Side-chain requirements of a nanobody against a BrnT family toxin

A largely helical protein surface that mixes aliphatic side chains with polar groups poses a twofold problem: a binder must cover the nonpolar carbon closely without leaving buried hydrogen-bond donors and acceptors unpaired. Such a site, on a BrnT family toxin from Alphaproteobacteria, was examined here with a series of nanobody (VHH) mutants. All structures and outcomes came from computational prediction and assessment of the interface, and none was measured.

The target sequence was: MEIEFDPEKDARNRAERGLPFLLIVHVLAGMVGEYEDTRRDYGETRMTVFGLVNGRLLTATYTRRGDVIRVISLRKANEREQRKWLKRE

The starting nanobody was: EVQLVESGGGLVQPGGSLTLSCAASGFTSSIPVIAWYRQAPGKKRELVAGISSGGSTFYMDSVKGRFTISRDNAKNSVYLQMNSLRAEDTAVYYCATLNSGKPYKPSDLEKNLLWGQGTLVTVSS

Computed backbone of the complex, before any changes:
Amino acid sequence: MEIEFDPEKDARNRAERGLPFLLIVHVLAGMVGEYEDTRRDYGETRMTVFGLVNGRLLTATYTRRGDVIRVISLRKANEREQRKWLKRE
Amino acid sequence: EVQLVESGGGLVQPGGSLTLSCAASGFTSSIPVIAWYRQAPGKKRELVAGISSGGSTFYMDSVKGRFTISRDNAKNSVYLQMNSLRAEDTAVYYCATLNSGKPYKPSDLEKNLLWGQGTLVTVSS
């Protein structure tokens, strides 16, 4: 599995949110839920994942092409998302 | 068959330094990502730092500025340089990778990662 991302978007995400895109590996490792984003036809499969990293719920959007994952976004889950995914055991 | 072996743990005084090594064997291709986790007594394993095959690094806030992760691809090894150690850094340190090639299973971190055996770091006077 290889991880790709736009270096400038990663740099901004690090600066503004403190969350490097490489964290996607650990979001996937601690996944509590995932779904395909079908709101638009992106020309390729786009996924949204929720996962726990050191007890914090994070979410990422990515595309997958074979064994390559391209990170589109990565952020903390908001309060509504935390209630949705963390009240289940 | 892929294996990860940690080494370099030991007893060190507060403020001291220690270097951990993670030797990877059994790979026929590049290792995409290696991360260090640690587990203090009575606590869950927590992510500490990681490094990609291309050398990109990240650090969790608890260790940022004190720990440095690096890799030597010729030796298939990853290193964690730990400086300014504190009592709260006492833990068993594990290296881990996501190099399974299989779909990840929800809510099961330990099964989604390949782990080494761990090396104990004790920070005490």
């Amino acid at each position: 599995m290889e991880i790709e991302f736009d270096p400038e978007k990663d740099a901004r995400n690090r600066a503004e949110r403190g969350l490097p895109f490489l964290l996607i590996v650990h979001v996937l490792a601690g996944m509590v839920g995932e779904y395909e984003d079908t709101r638009r036809d992106y020309g390729e499969t786009r996924m949204t994942v929720f996962g726990l990293v050191n007890g914090r719920l994070l979410t990422a959007t990515y595309t997958r092409r074979g064994d390559v994952i391209r990170v589109i976004s990565l952020r903390k889950a908001n309060e509504r998302e935390q209630r949705k995914w963390l009240k289940r055991e | 068959e892929v294996q990860l072996v940690e080494s370099g743990g030991g007893l060190v005084q507060p403020g001291g330094s220690l270097t951990l090594s993670c030797a990877a064997s059994g790979f026929t291709s590049s290792i995409p990502v290696i991360a260090w986790y640690r587990q203090a007594p009575g606590k869950k394993r927590e992510l500490v730092a990681g490094i990609s095959s291309g050398g990109s690094t990240f650090y969790m806030d608890s260790v940022k500025g004190r720990f440095t992760i690096s890799r030597d691809n010729a030796k298939n090894s990853v290193y964690l340089q730990m400086n300014s150690l504190r009592a709260e850094d006492t833990a068993v340190y594990y290296c881990a990778t996501l190099n399974s090639g299989k779909p990840y299973k929800p809510s099961d971190l330990e099964k989604n990662l390949l782990w080494g055996q761990g090396t104990l770091v004790t920070v005490s006077s």

Residues were numbered sequentially along each chain, not by an antibody scheme. Each mutant was compared with its parent sequence, the best design up to that point.

With tyrosine in place of Lys102, in CDR3, affinity for the target was predicted to increase, and the mutation was kept. Neither residue made a persistent contact with the toxin, so the contacts did not explain the gain.

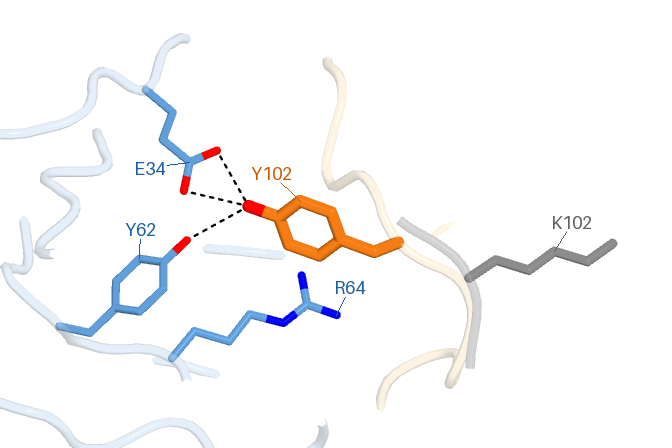
Tyrosine (orange) in place of Lys102 (gray), with target residues Glu34, Tyr62 and Arg64 in blue. In every panel, a dashed line is a polar contact in that particular model; the text goes by what most predictions agree on, which may be fewer bonds.

The binder with histidine in place of the new Tyr102 was predicted to underperform the parent sequence. Histidine likewise found no lasting partner on the target, leaving the preference unexplained. Tyrosine was retained.

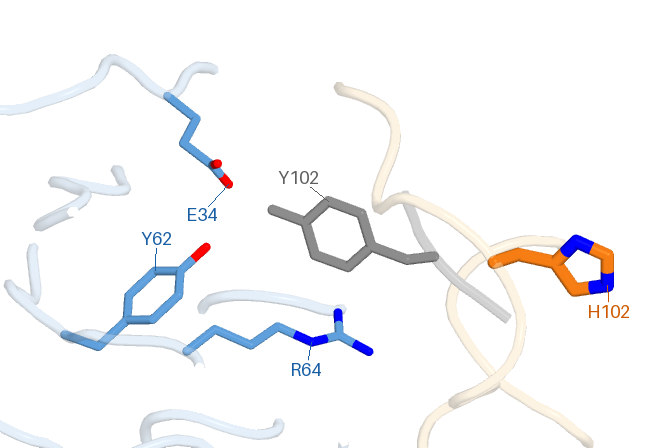
Histidine in place of Tyr102, with target residues Glu34, Tyr62 and Arg64.

Arginine in place of Ala35, in CDR1, greatly weakened predicted binding. Alanine had only grazed the target's His26, and the mutant could not be placed reliably on the toxin. A space suited to a methyl group probably could not accommodate a long, charged side chain, and alanine stayed.

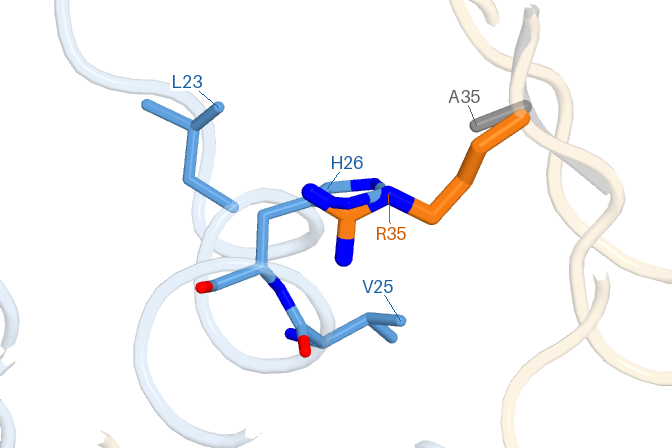
Arginine in place of Ala35, laid onto the parent's pose, with target residues Leu23, Val25 and His26.

With leucine in place of Tyr104, in CDR3, affinity was expected to rise. Tyrosine had rested against Leu28 and Met31 of the target; leucine kept the Leu28 contact, while the binder's Pro106 now met Met31. The smaller aliphatic residue may have let the loop settle more closely onto this nonpolar patch. This mutant became the parent sequence.

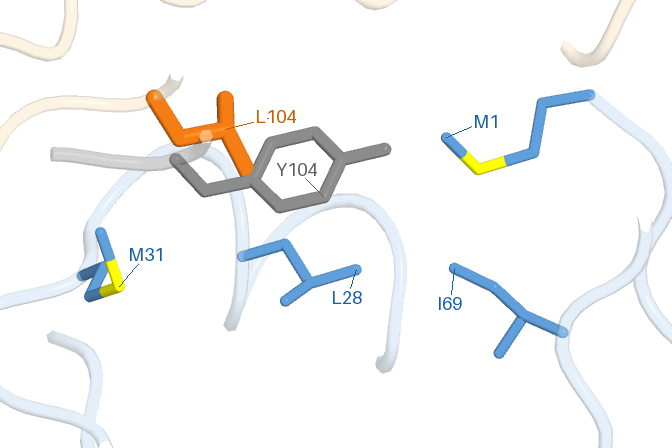
Leucine in place of Tyr104, with target residues Met1, Leu28, Met31 and Ile69.

The binder with tyrosine in place of Asn112, in CDR3, fell far below the parent sequence in computed binding. Asparagine had lain against the target's Ala29 and hydrogen-bonded to its backbone, whereas the mutant gave no dependable model of the complex. A bulky ring presumably could not reproduce the short amide's geometry, and the mutation was discarded.

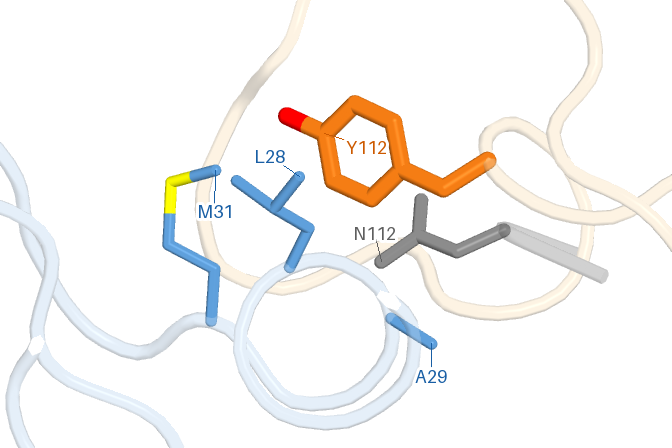
Tyrosine in place of Asn112, with target residues Leu28, Ala29 and Met31.

Phenylalanine in place of Ile51, in CDR2, weakened modelled binding and was not kept. Neither side chain consistently touched the toxin. An indirect effect on the loop's shape was possible, but the contacts offered no explanation.

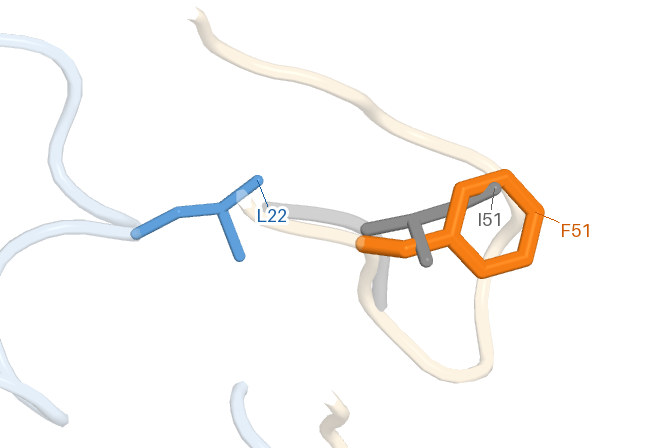
Phenylalanine in place of Ile51, with target residue Leu22.

With isoleucine in place of Val33, in CDR1, affinity was predicted to stay about the same. Valine touched the target's Val25 in the parent, and isoleucine reached Leu22 as well. The position apparently had room for another carbon but gained little from it, so valine remained.

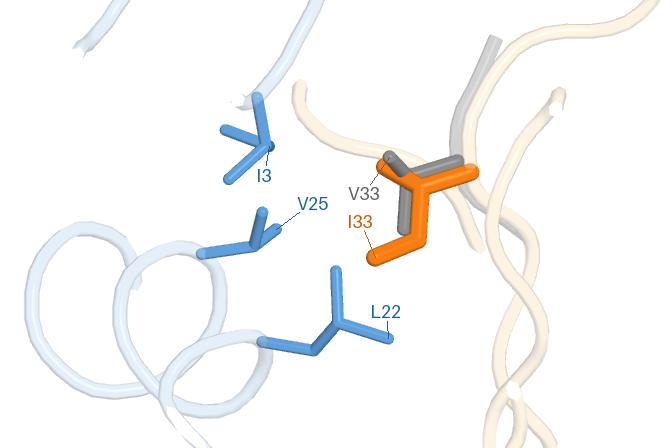
Isoleucine in place of Val33, with target residues Ile3, Leu22 and Val25.

The binder with methionine in place of Asn112 was predicted to bind far less well than the parent sequence and was set aside. Its position on the toxin was uncertain. Methionine is flexible but has no amide to bond with the backbone of the target's Ala29, which suggested that nonpolar contact alone was insufficient here.

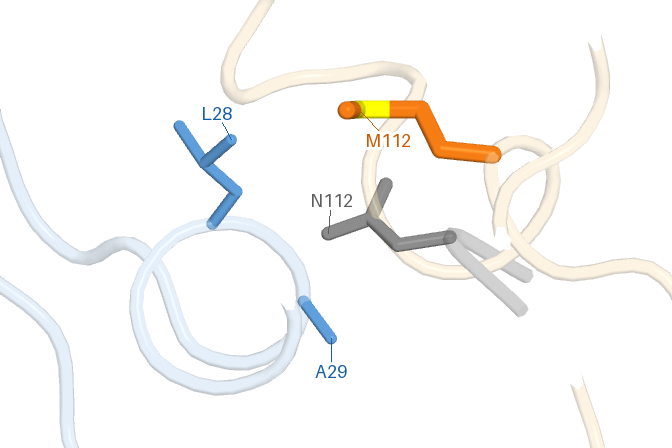
Methionine in place of Asn112, with target residues Leu28 and Ala29.

Glycine in place of Asn112 sharply weakened predicted binding, again leaving no trustworthy complex. Glycine removed the side chain that had both touched and hydrogen-bonded to the target's Ala29. Excess bulk could not explain this result, so loss of the amide was the likeliest cause common to all three replacements. Asparagine was retained.

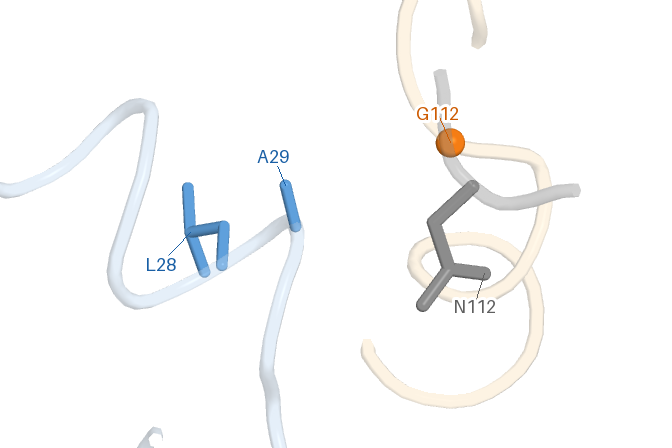
Glycine in place of Asn112, with target residues Leu28 and Ala29.

With tryptophan in place of Phe58, in CDR2, affinity was expected to decrease. The phenyl ring had nestled among Pro20, Leu22, Leu23 and His26 of the target, and the indole kept these contacts except that with Leu23. The larger ring system seemed to fit the patch less closely and was not adopted.

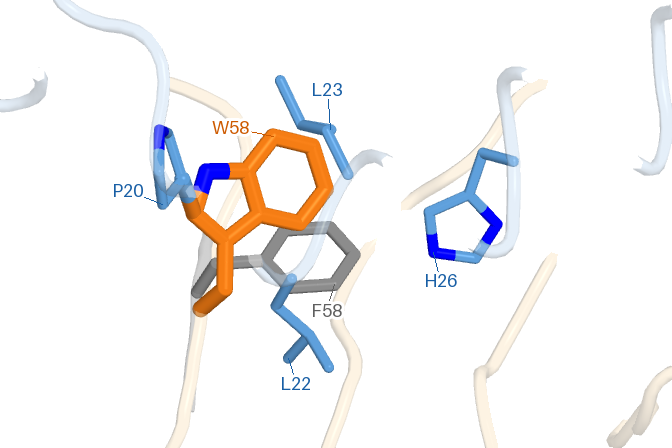
Tryptophan in place of Phe58, with target residues Pro20, Leu22, Leu23 and His26.

The binder with serine in place of Leu109, in CDR3, roughly matched the parent sequence in predicted binding. Leucine had pressed against the target's Ala29, while serine only brushed Ala29 and Gly30. That nonpolar contact therefore appeared to contribute little, although leucine was carried forward.

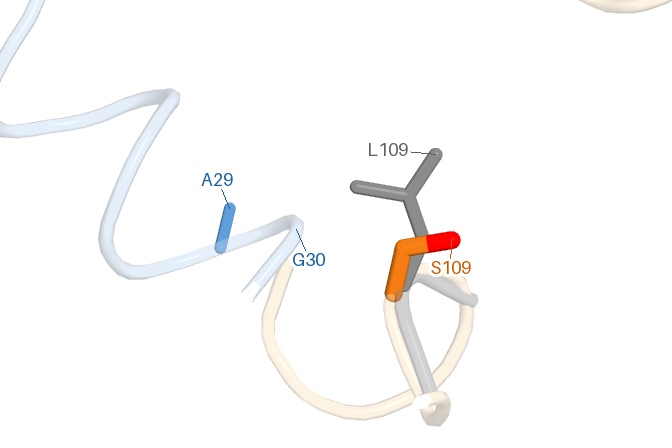
Serine in place of Leu109, with target residues Ala29 and Gly30.

Tyrosine in place of Phe58 improved modelled binding. The ring preserved the contacts with the target's Pro20, Leu22, Leu23 and His26, and the residue gained a hydrogen bond to His26. The added hydroxyl probably supplied a polar partner for the imidazole without disturbing the fit of the six-membered ring. Tyr58 entered the parent sequence.

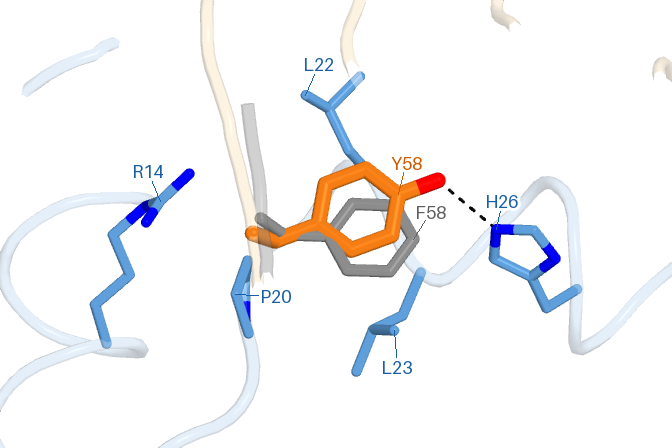
Tyrosine in place of Phe58, with target residues Arg14, Pro20, Leu22, Leu23 and His26.

With lysine in place of Tyr58, affinity was predicted to fall steeply, and no reliable binding orientation emerged. Tyrosine had covered the target's proline and leucine patch and bonded to its His26. Lysine offered neither a flat face nor a hydroxyl, and its charge was probably costly to bury there. The mutation was rejected.

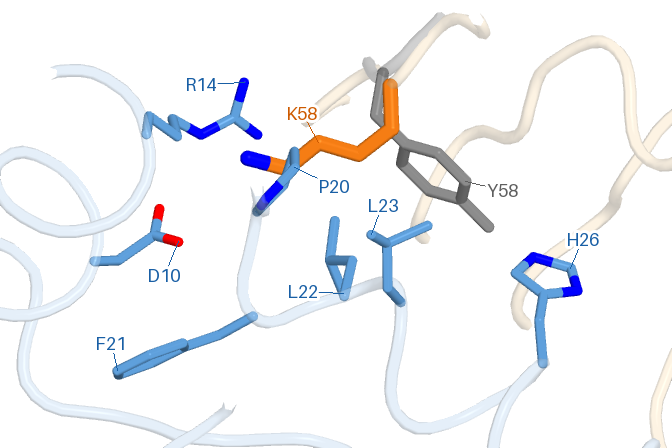
Lysine in place of Tyr58, laid onto the parent's pose, with target residues Asp10, Arg14, Pro20, Phe21, Leu22, Leu23 and His26.

The binder with glycine in place of Ser107, in CDR3, was predicted to outbind the parent sequence and succeeded it. The hydrogen bond to the target's Met31 survived, since it joined backbone to backbone, and the binder's Leu98 gained contact with the target's Leu28. Glycine permits backbone angles that are unfavorable for other residues, which may have helped the loop seat itself.

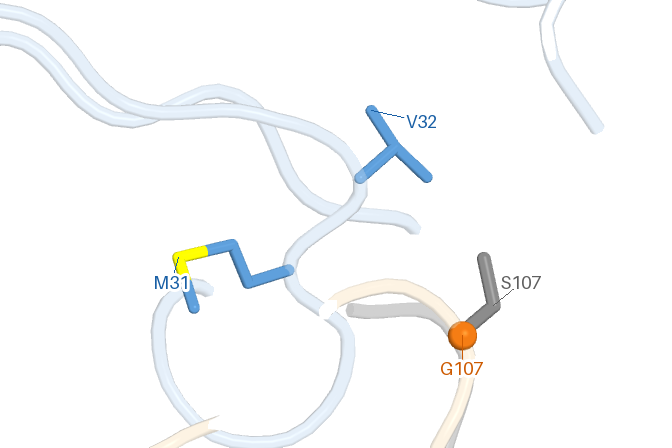
Glycine in place of Ser107, with target residues Met31 and Val32.

Arginine in place of Tyr58 severely weakened computed binding, and the complex could not be modelled with confidence. Although its guanidinium group is planar and donates hydrogen bonds, arginine apparently could not stand in for tyrosine against the target's leucines and His26. As with lysine, the result suggested that a flexible cation suited this patch poorly. Tyrosine stayed.

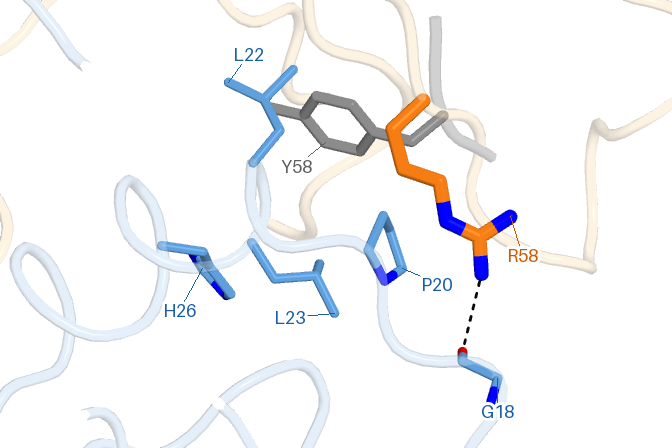
Arginine in place of Tyr58, with target residues Gly18, Pro20, Leu22, Leu23 and His26.

With isoleucine in place of Leu104, expected affinity was essentially unchanged. Isoleucine touched the target's Met31 in addition to Leu28, but the binder's Leu98 lost its own contact with Leu28. The gain and loss may have offset each other, and leucine was kept.

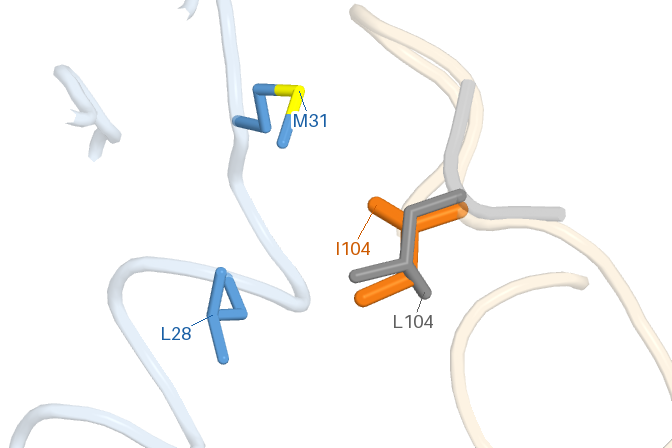
Isoleucine in place of Leu104, with target residues Leu28 and Met31.

The binder with arginine in place of Ser52, in CDR2, was predicted to underperform the parent sequence. Arginine maintained serine's contact with the target's Leu22 and added a hydrogen bond to the backbone of its Ile3, but the binder's Leu98 parted from the target's Leu28. The new bond perhaps failed to repay that loss and the cost of immobilizing a long, charged side chain. Serine remained.

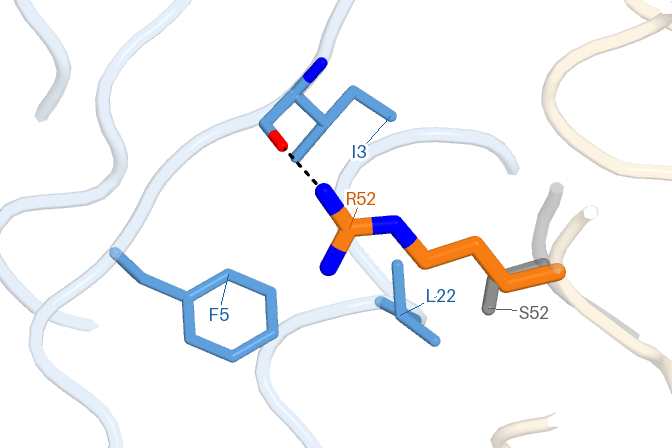
Arginine in place of Ser52, with target residues Ile3, Phe5 and Leu22.

The best design overall carried tyrosine in place of Phe58, tyrosine in place of Lys102, leucine in place of Tyr104 and glycine in place of Ser107. It was predicted to bind far better than the starting nanobody, and its interface was modelled with confidence.

Its sequence was: EVQLVESGGGLVQPGGSLTLSCAASGFTSSIPVIAWYRQAPGKKRELVAGISSGGSTYYMDSVKGRFTISRDNAKNSVYLQMNSLRAEDTAVYYCATLNSGYPLKPGDLEKNLLWGQGTLVTVSS

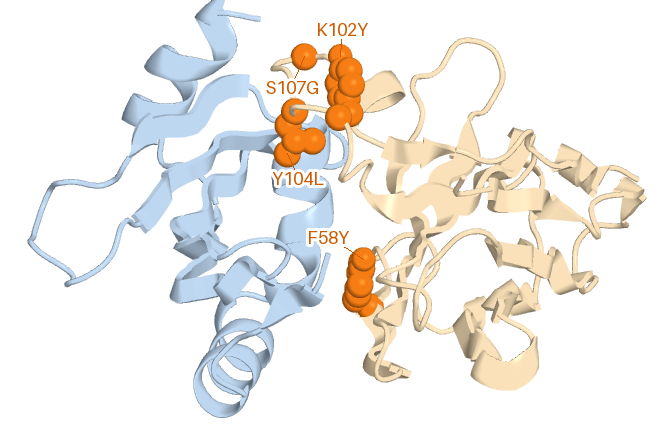
The final complex, with the target in pale blue, the binder in pale orange and the side chains that differ from the start as orange spheres.

Taken together, the predictions favored a binder anchored in two regions. Against the target's Pro20, Leu22, Leu23 and His26, they favored a six-membered aromatic ring at binder position 58, preferably tyrosine with its hydrogen bond to the histidine. The framework residues Tyr37 and Leu47 also contacted that histidine, though they were not varied. Against the target's Leu28, Ala29 and Met31, they favored a CDR3 with asparagine at 112 and glycine at 107, both bonded to the target's backbone, and leucine or isoleucine at 104. Tyrosine was preferred at binder position 102 for no evident structural reason, while position 33 accepted valine or isoleucine and position 109 leucine or serine.

The predictions argued most strongly against replacing the binder's Asn112 or placing a long, positively charged side chain at 35 or 58, and less strongly against tryptophan at 58, phenylalanine at 51 or arginine at 52. On this surface they favored neutral, closely fitting side chains, with hydrogen bonds added where the nonpolar packing could be preserved.